# A three-helix minibinder against the copper chaperone PCu(A)C

A phenylalanine flanked by two cysteines sits in a loop of the target, the copper chaperone PCu(A)C from Flavobacterium. The binding site also takes in a turn between two strands, a largely hydrophobic N-terminal helix and the loop that follows it. All structures and binding effects described here are inferred by computation, not observed in experiments.

Target sequence: MKQAVLFLSFLCMSCNCAKNQVNNSIVKKTSSSSCPNDGKCTTNLIENKSLNIKTDATGAIYYELTDNSKTSIIKFEYNKTVDTTFQDNSYREEVLFEIPNQFDEINLKDDKLELVKMIFGKHCFCKGQAGIFTIIKGKLNLKKKEKTTSFNLEFEILNIDHKIKKISGTIK

Starting binder, 76 residues: NEEEFRELKEDLIFLYRELFQLMRELGKSPEEIEAAAEEFKRIMSGGPSPEVEREIRESIEIVFRLVELYARLRAQ

Here is the predicted structure of the unmutated complex.
């Protein structure tokens, strides 16, 4: 019985997979103060989006961004510098949270981090460790003054090895 | 045996999770993603038997190749 082979072969023959990225948000580059020296880090503000957390057929969490004029997304990303000729060598971590466009100061701890939909992503070919996780243990300080947004985050994901445990940034 | 069958299912789950992520990043249609999800559910519904184990092993090989292909397409 070869139904799975025939069906999965049809997925391989799709010719429309390379160009359907749409990003209409303004992305502002930020400065960040800590990054492991074996990789590169970026922090971006993705303006006028809300974070939608979803689940796939395997039960894994993923996210989508949708337009929202009242909220924006802070996205931190760490990419380990590796020999990229092999798929199984890539390693990436990310942190995302949603902020209101209008605020003065936001301080959140532990289970209150859900109020900003804070998530962590570990992406590697590492069975049992990769995935997206809600952040429920940590501390966020977020402050906006004179159009400059600054933040400090400390966090931990239980039972998951991860390199990024503290991030900070300034968005102008 | 029972442990080997569980490990095969865990391997397939891992690969399909990677495939779904890559399909989303490449902008595959909701219909294509749902079709892959239905195939995953069908394969995972089978109990331990030589025929189901063979189908899982074949699916692992194909999905691994799809993940490699899609990862390369994402990198372009």
């Amino acid at each position: 019985m070869k139904q799975a082979v025939l069906f999965l072969s049809f997925l391989c023959m799709s010719c429309n997979c390379a160009k359907n990225q749409v990003n209409n948000s303004i992305v502002k580059k930020t400065s960040s103060s800590s990054c492991p020296n074996d990789g590169k880090c970026t922090t971006n503000l993705i303006e006028n989006k809300s974070l939608n957390i979803k689940t796939d057929a395997t039960g894994a969490i993923y996210y989508e961004l949708t337009d929202n004029s009242k909220t924006s997304i802070i996205k931190f990303e760490y990419n380990k510098t590796v020999d990229t000729t092999f798929q199984d060598n890539s390693y990436r971590e990310e942190v995302l949270f949603e902020i209101p466009n209008q605020f003065d100061e936001i301080n959140l701890k532990d289970d209150k981090l859900e109020l900003v939909k804070m998530i962590f992503g570990k992406h590697c070919f590492c069975k049992g460790q990769a995935g997206i996780f809600t952040i429920i243990k940590g501390k966020l300080n977020l402050k906006k003054k004179e159009k400059t947004t600054s933040f400090n985050l400390e966090f931990e994901i239980l039972n998951i090895d991860h390199k990024i445990k503290k991030i900070s940034g300034t968005i102008k | 045996n029972e442990e080997e069958f569980r490990e095969l299912k865990e391997d397939l789950i891992f690969l399909y999770r990677e495939l779904f992520q890559l399909m989303r990043e490449l902008g595959k249609s909701p219909e294509e993603i749902e079709a892959a999800a239905e195939e995953f559910k069908r394969i995972m519904s089978g109990g331990p038997s030589p025929e189901v184990e063979r189908e899982i092993r074949e699916s692992i090989e194909i999905v691994f190749r799809l993940v490699e292909l899609y990862a390369r397409l994402r990198a372009q």

That phenylalanine is target F125, and binder F14 rests against it. The binder's first helix also runs past the target's turn at A57 and T58, while its second and third helices meet the N-terminal helix. Each round mutates the binder and compares it with the baseline, the best design so far.

## The F125 loop and the edges of the site

Round 1. What follows from F14M+Q21H+G27Y+F40T, spread over the first two helices and their connecting loop?

Result: The variant is a far poorer predicted binder and is dropped. In the baseline, F14 lies along target F125, C126 and K127, Q21 hydrogen-bonds to target H123, G27 grazes target N20, and F40 covers the target's turn. Losing aromatic surface is a plausible cause, but the variant cannot be placed reliably, and no mutation is isolated.

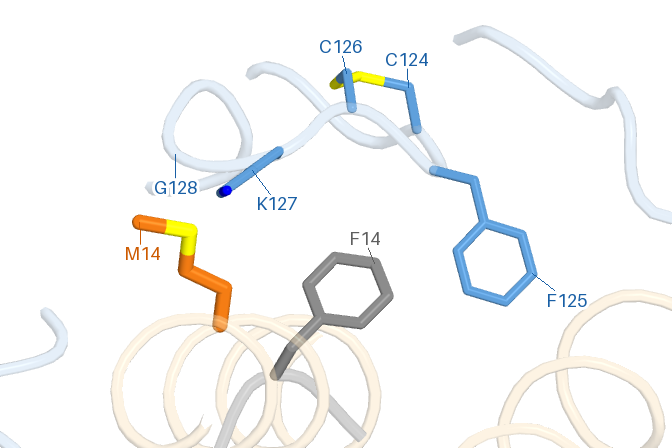
F14M beside target F125, C126 and K127, with the old side chain gray, the new one orange and target residues blue. Here and below, any dashes link polar atoms that lie close in one sampled model; some don't hold up in repeat predictions, and the text doesn't count them.

Round 2. How does D11P+L73F, in helices 1 and 3, compare?

Result: Predicted binding is about the same, so the baseline stays. Proline gives up D11's salt bridge to target K127, and other helix 1 contacts go too, including E25's salt bridge to target R92. F73 settles against target C15, where leucine only brushed target C17, which may compensate.

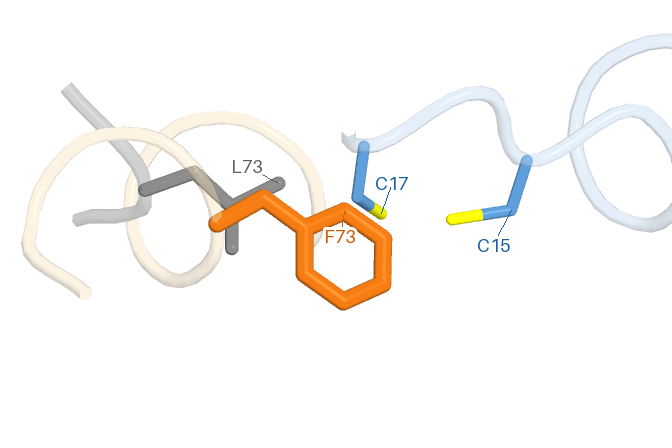
L73F with target C15 and C17.

Round 3. What does R72G+L73V do near the end of helix 3?

Result: The design is predicted to bind about as well, and neither mutation is kept. The shorter residues lose faint contacts with target T85 and C17, and binder A71 leaves target Q87. These contacts appear to contribute little here.

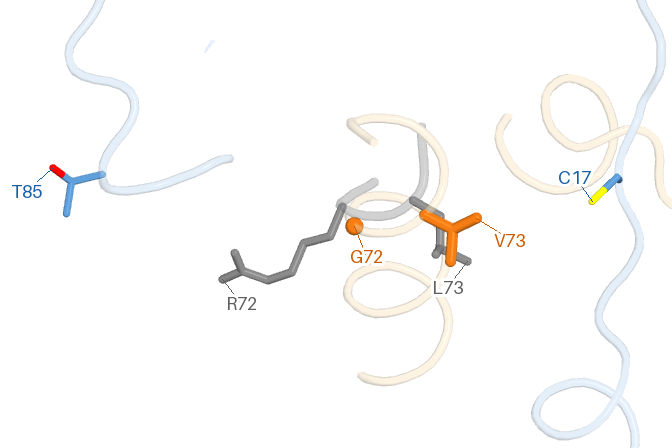
R72G+L73V near target C17 and T85.

Round 4. How does the binder fare with I13K+E18Q in helix 1?

Result: It is predicted to bind better and becomes the baseline. Both positions previously only skimmed the target. Now K13 rests on target T58 and Q18 on target F125. A neutral amide may be easier than a carboxylate to bury beside an aromatic ring, though either mutation could supply the gain.

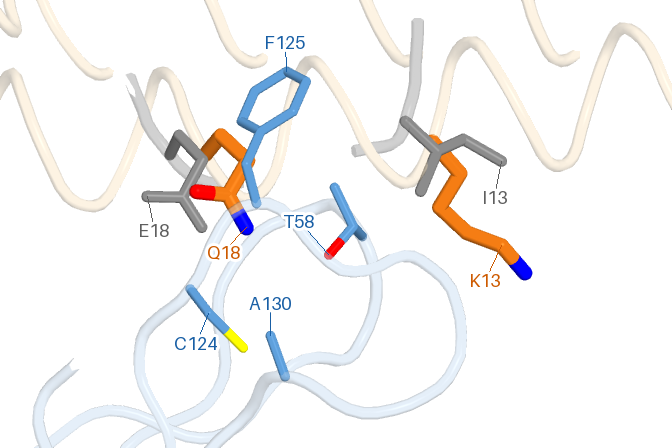
I13K+E18Q with target T58, C124 and F125.

## The T58 turn and the N-terminal helix

Round 5. What is the effect of K41F in helix 2?

Result: This is a poorer predicted binder, so K41 stays. The ring meets target A57 more fully than lysine did, but binder Q18 loses target F125 and binder F20 loses target D56. Added bulk here may unsettle the neighbouring helix.

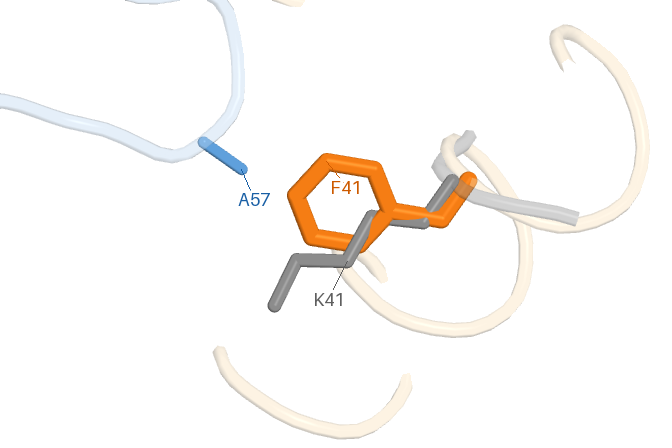
K41F next to target A57.

Round 6. Where does E39Q+F64T, in helices 2 and 3, leave the design?

Result: It is predicted to bind worse and is set aside. Q39 keeps glutamate's contact with target F7 and adds target A4. However, the small, polar T64 no longer reaches target F125 as phenylalanine did, and binder Q18 loses that ring too. Uncovering it is the likelier cause, although the mutations are not separated.

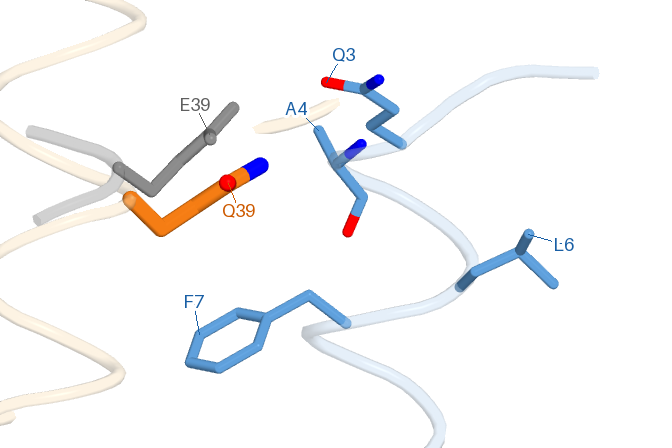
E39Q alongside target A4 and F7.

Round 7. What does S59M do in helix 3?

Result: Predicted binding hardly changes, and serine is retained. Methionine reaches target Q3 and F7 from a position that had no stable contact, and binder R17 gains a hydrogen bond to the target T58 backbone. The contacts do not explain why no benefit follows.

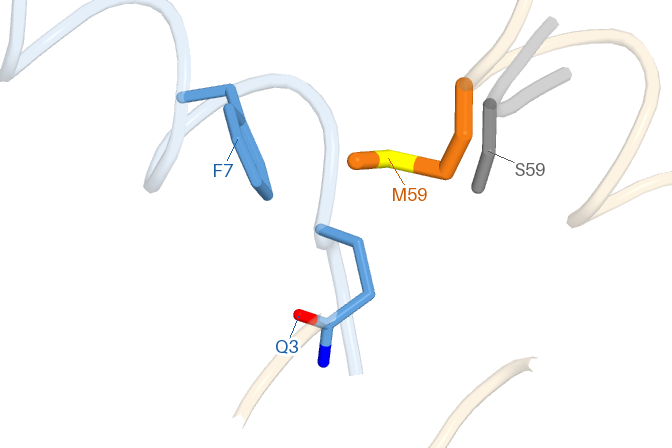
S59M with target Q3 and F7.

Round 8. What comes of R24F+L69D, in helices 1 and 3?

Result: The pair makes a far poorer predicted binder and is discarded. F24 keeps arginine's contact with target Y62 and adds target D56, while position 69 stays clear of the target. Contacts also appear elsewhere, so they alone do not explain the drop. Removing a positive charge beside acidic target D56 may be costly, and aspartate may weaken helix 3.

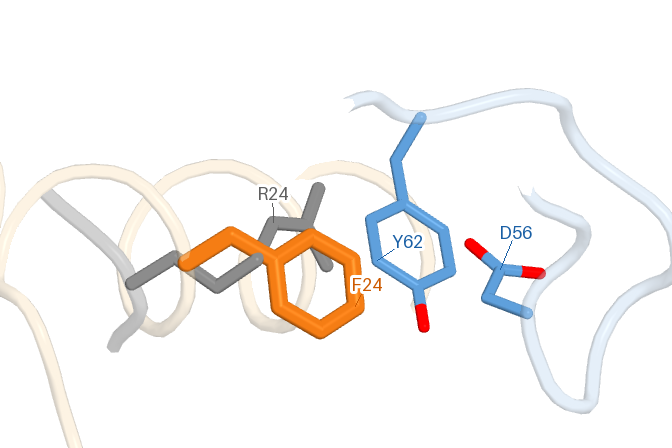
R24F beside target D56 and Y62.

Round 9. How does F40Y in helix 2 compare with the baseline?

Result: Tyrosine gives a better predicted binder and is carried forward. The ring still covers target A57 and T58, while binder R17 gains a hydrogen bond to the target T58 backbone and binder A36 meets target F7. The hydroxyl has no evident hydrogen-bond partner on the target, so it may act by subtly adjusting the fit.

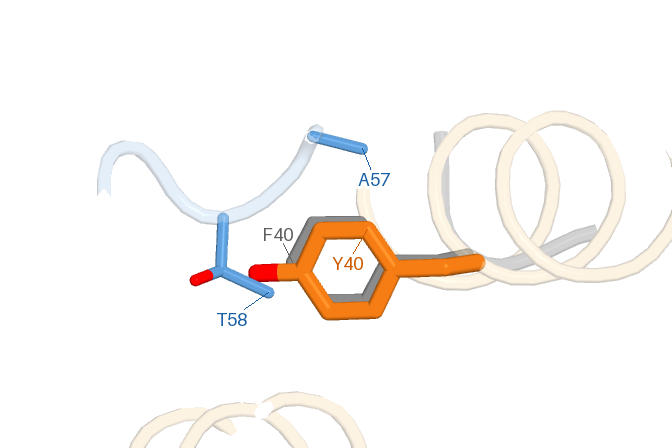
F40Y at target A57 and T58.

## Along helix 1, from target K127 to D56

Round 10. What happens with F14Y+S29T, in helix 1 and the loop after it?

Result: The variant is predicted to bind worse, and the baseline holds. F14 lay against target F125, C126 and K127, whereas Y14 only grazes that loop. Binder L15 and Q18 lose their hold on it as well. Position 29 has no lasting contact in either form, which suggests that the added hydroxyl at 14 is poorly accommodated.

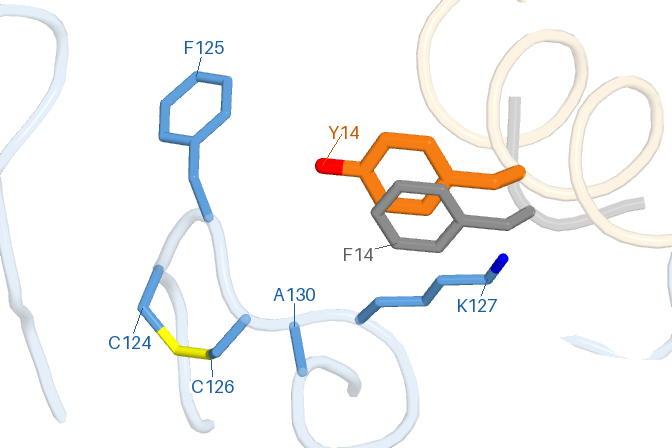
F14Y by the target loop from C124 to K127.

Round 11. What does E10W, early in helix 1, do to the design?

Result: It becomes a far poorer predicted binder, so the mutation is dropped. Glutamate scarcely reached target K127, while tryptophan presses against target K127 and G128. Meanwhile, binder Q18 loses its hydrogen bond to the target C124 backbone. The large ring may wedge the loop away from its other partners.

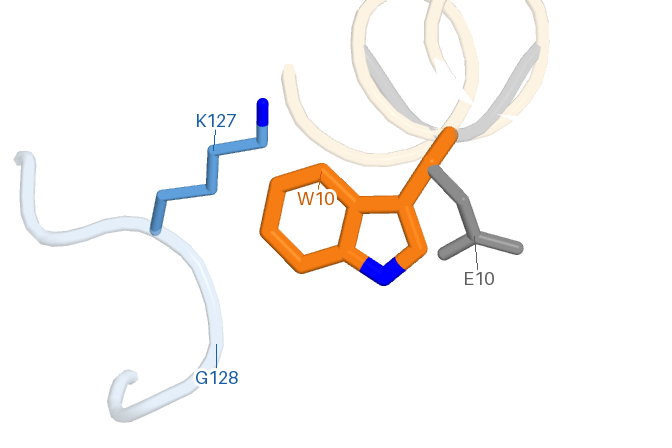
E10W with target K127 and G128.

Round 12. How does E10D+F20L+V67I+L69E, across helices 1 and 3, fare?

Result: This combination is predicted to bind better and becomes the baseline. I67 lies against target F125, which the shorter valine only brushed. L20 keeps target D56 but gives up phenylalanine's contacts with target A57 and T58. D10 stays marginal near target K127, and E69 loses a faint contact with target C12.

Elsewhere, binder R24 gains a salt bridge to target D56, and binder L26 forms a backbone hydrogen bond with target A18, although Q21's hydrogen bond to target H123 is among the losses. Fuller cover of target F125 and the new charge pair are plausible reasons, but the credit cannot be divided.

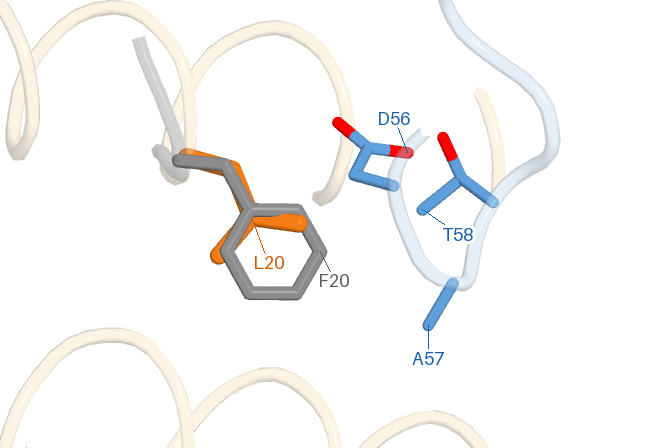
F20L near target D56, A57 and T58.

## Helix 2 and the target's S14 loop

Round 13. What follows from K28T+A37V+Y40L+E55V, in the first loop and helices 2 and 3?

Result: The design is predicted to bind far worse and is not kept. T28 loses lysine's hydrogen bond to the target S14 backbone, and L40 only skims the turn that tyrosine covered. V37 remains marginal there, while V55 trades a faint contact with target A4 for target M1. Binder Q18 also leaves target F125, and binder E25 approaches the like-charged target E94. Several of these changes probably add up.

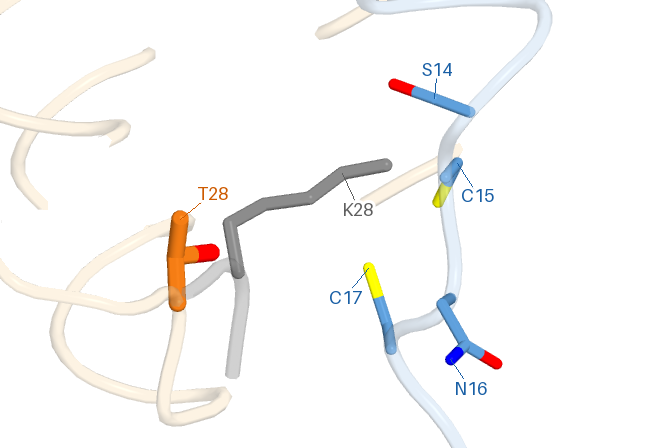
K28T beside target S14 through C17.

Round 14. What is the effect of A36E+R54E, in helices 2 and 3?

Result: It yields a comparable predicted binder, leaving the baseline in place. E36 loses alanine's light contacts with target F7 and L11, and position 54 remains off the interface. The binder shifts, and its L26 and K28 release the target's S14 loop. Why this costs so little is unclear from the contacts.

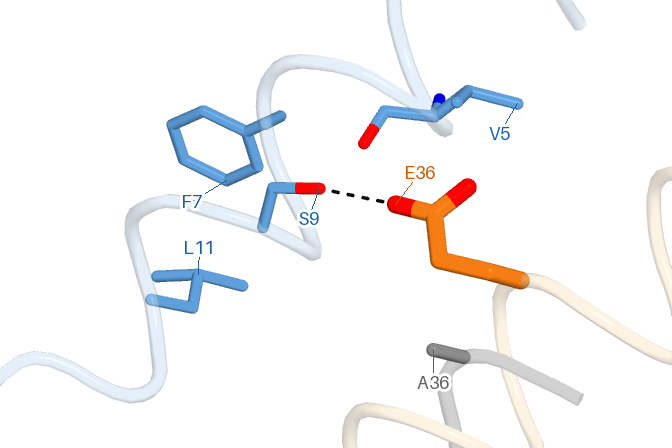
A36E near target F7 and L11.

## Polar positions across the interface

Round 15. How does R17P+Q18L+Q21F+E69R, mostly in the middle of helix 1, compare?

Result: This variant is a far poorer predicted binder and is discarded. In the baseline, R17 hydrogen-bonds to target T58, Q18 to the target C124 backbone, and Q21 rests on target H123. Binder E69 has no stable partner. No dependable model of the new complex emerges, but the nonpolar side chains cannot make those bonds, and proline probably distorts the helix.

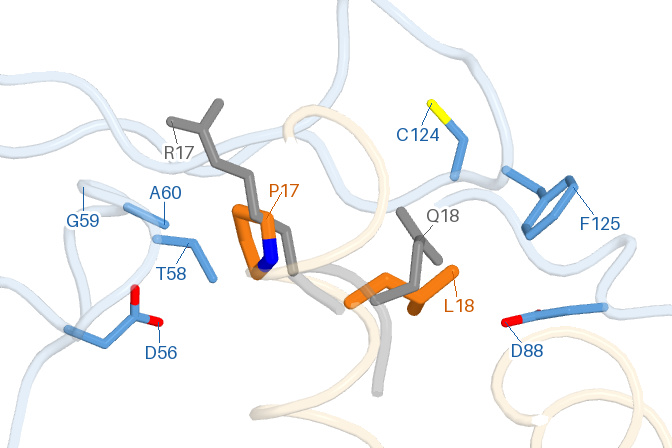
R17P+Q18L laid onto the baseline's pose, with target T58, A60, C124 and F125.

Round 16. What does E39D do in helix 2?

Result: Predicted binding is essentially level, and E39 stays. The shorter aspartate loses glutamate's contacts with target A4 and F7. As in round 14, the binder shifts and its L26 and K28 let go of the target's S14 loop, suggesting that this side tolerates more than one arrangement.

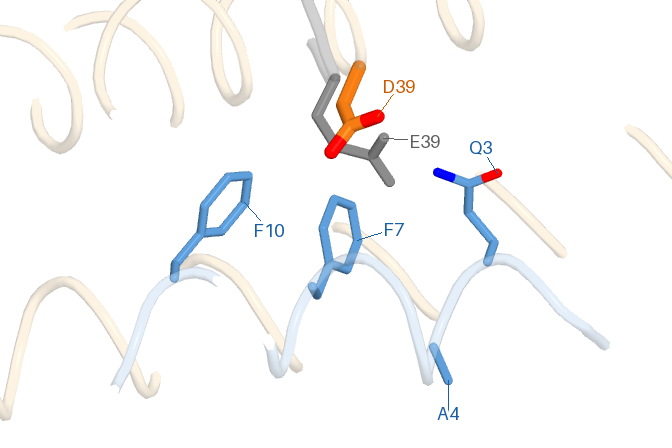
E39D with target A4 and F7.

Round 17. What comes of R24K+Q76Y, in helix 1 and at the C-terminus?

Result: The variant is predicted to bind worse, so neither mutation is adopted. K24 preserves arginine's salt bridge to target D56 and its contact with target Y62. Y76 loses the backbone hydrogen bond that Q76 made to target K19. Binder L20 and L26 leave target D56 and C17, respectively, and binder R74 nears the likewise positive target R92. Either mutation could drive these changes.

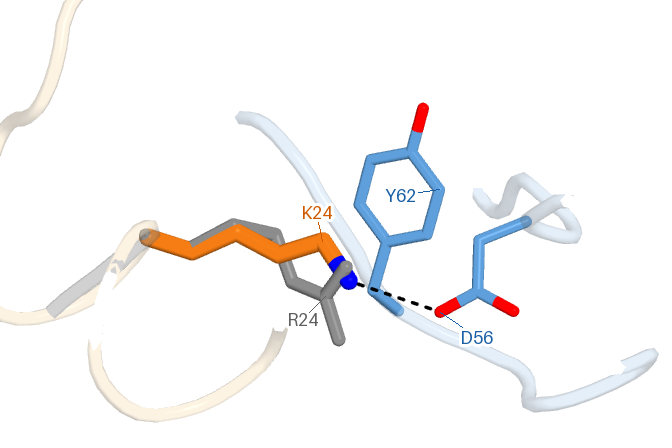
R24K beside target D56 and Y62.

## The whole interface

The best design comes from round 12 and carries E10D+I13K+E18Q+F20L+F40Y+V67I+L69E. It is a far better predicted binder than the starting design, and its interface is modelled with confidence.

Final sequence: NEEEFRELKDDLKFLYRQLLQLMRELGKSPEEIEAAAEEYKRIMSGGPSPEVEREIRESIEIVFRLIEEYARLRAQ

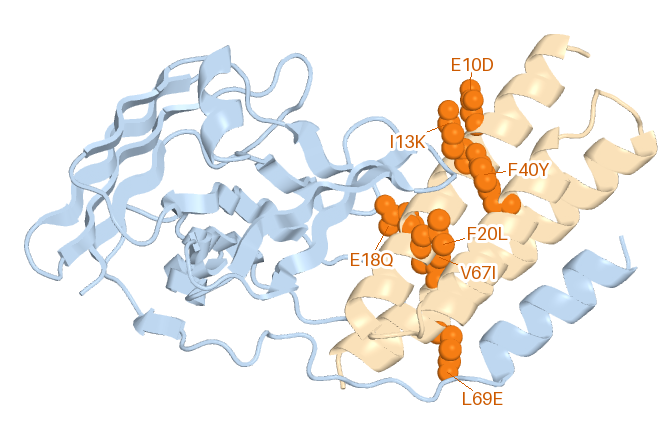
The final complex, with the target pale blue, the binder pale orange and side chains that differ from the start as orange spheres.

The predictions favor surrounding target F125 with hydrophobic side chains, here binder F14, L15, F64 and I67, plus a neutral Q18 that hydrogen-bonds to the adjacent backbone. At the target's turn, they favor an aromatic residue at binder position 40, with tyrosine ahead of phenylalanine, while binder R17 supplies hydrogen bonds to target T58. The best model pairs binder R24 and E25 with the opposite charges of target D56 and R92. It also sets the aliphatic binder residues I62, V63 and L66 against target L8, though no round tests them.

Choices to avoid, on these predictions, are tryptophan at binder position 10 and phenylalanine at 41, both of which gain local contact while losing some at the F125 loop. With less certainty, because the mutations come in groups, the predictions also disfavor replacing binder F14, R24 or F64, removing the ring at 40, and putting proline or other nonpolar residues at 17, 18 and 21. Overall, they favor modest changes that keep the target's F125 loop and T58 turn engaged together.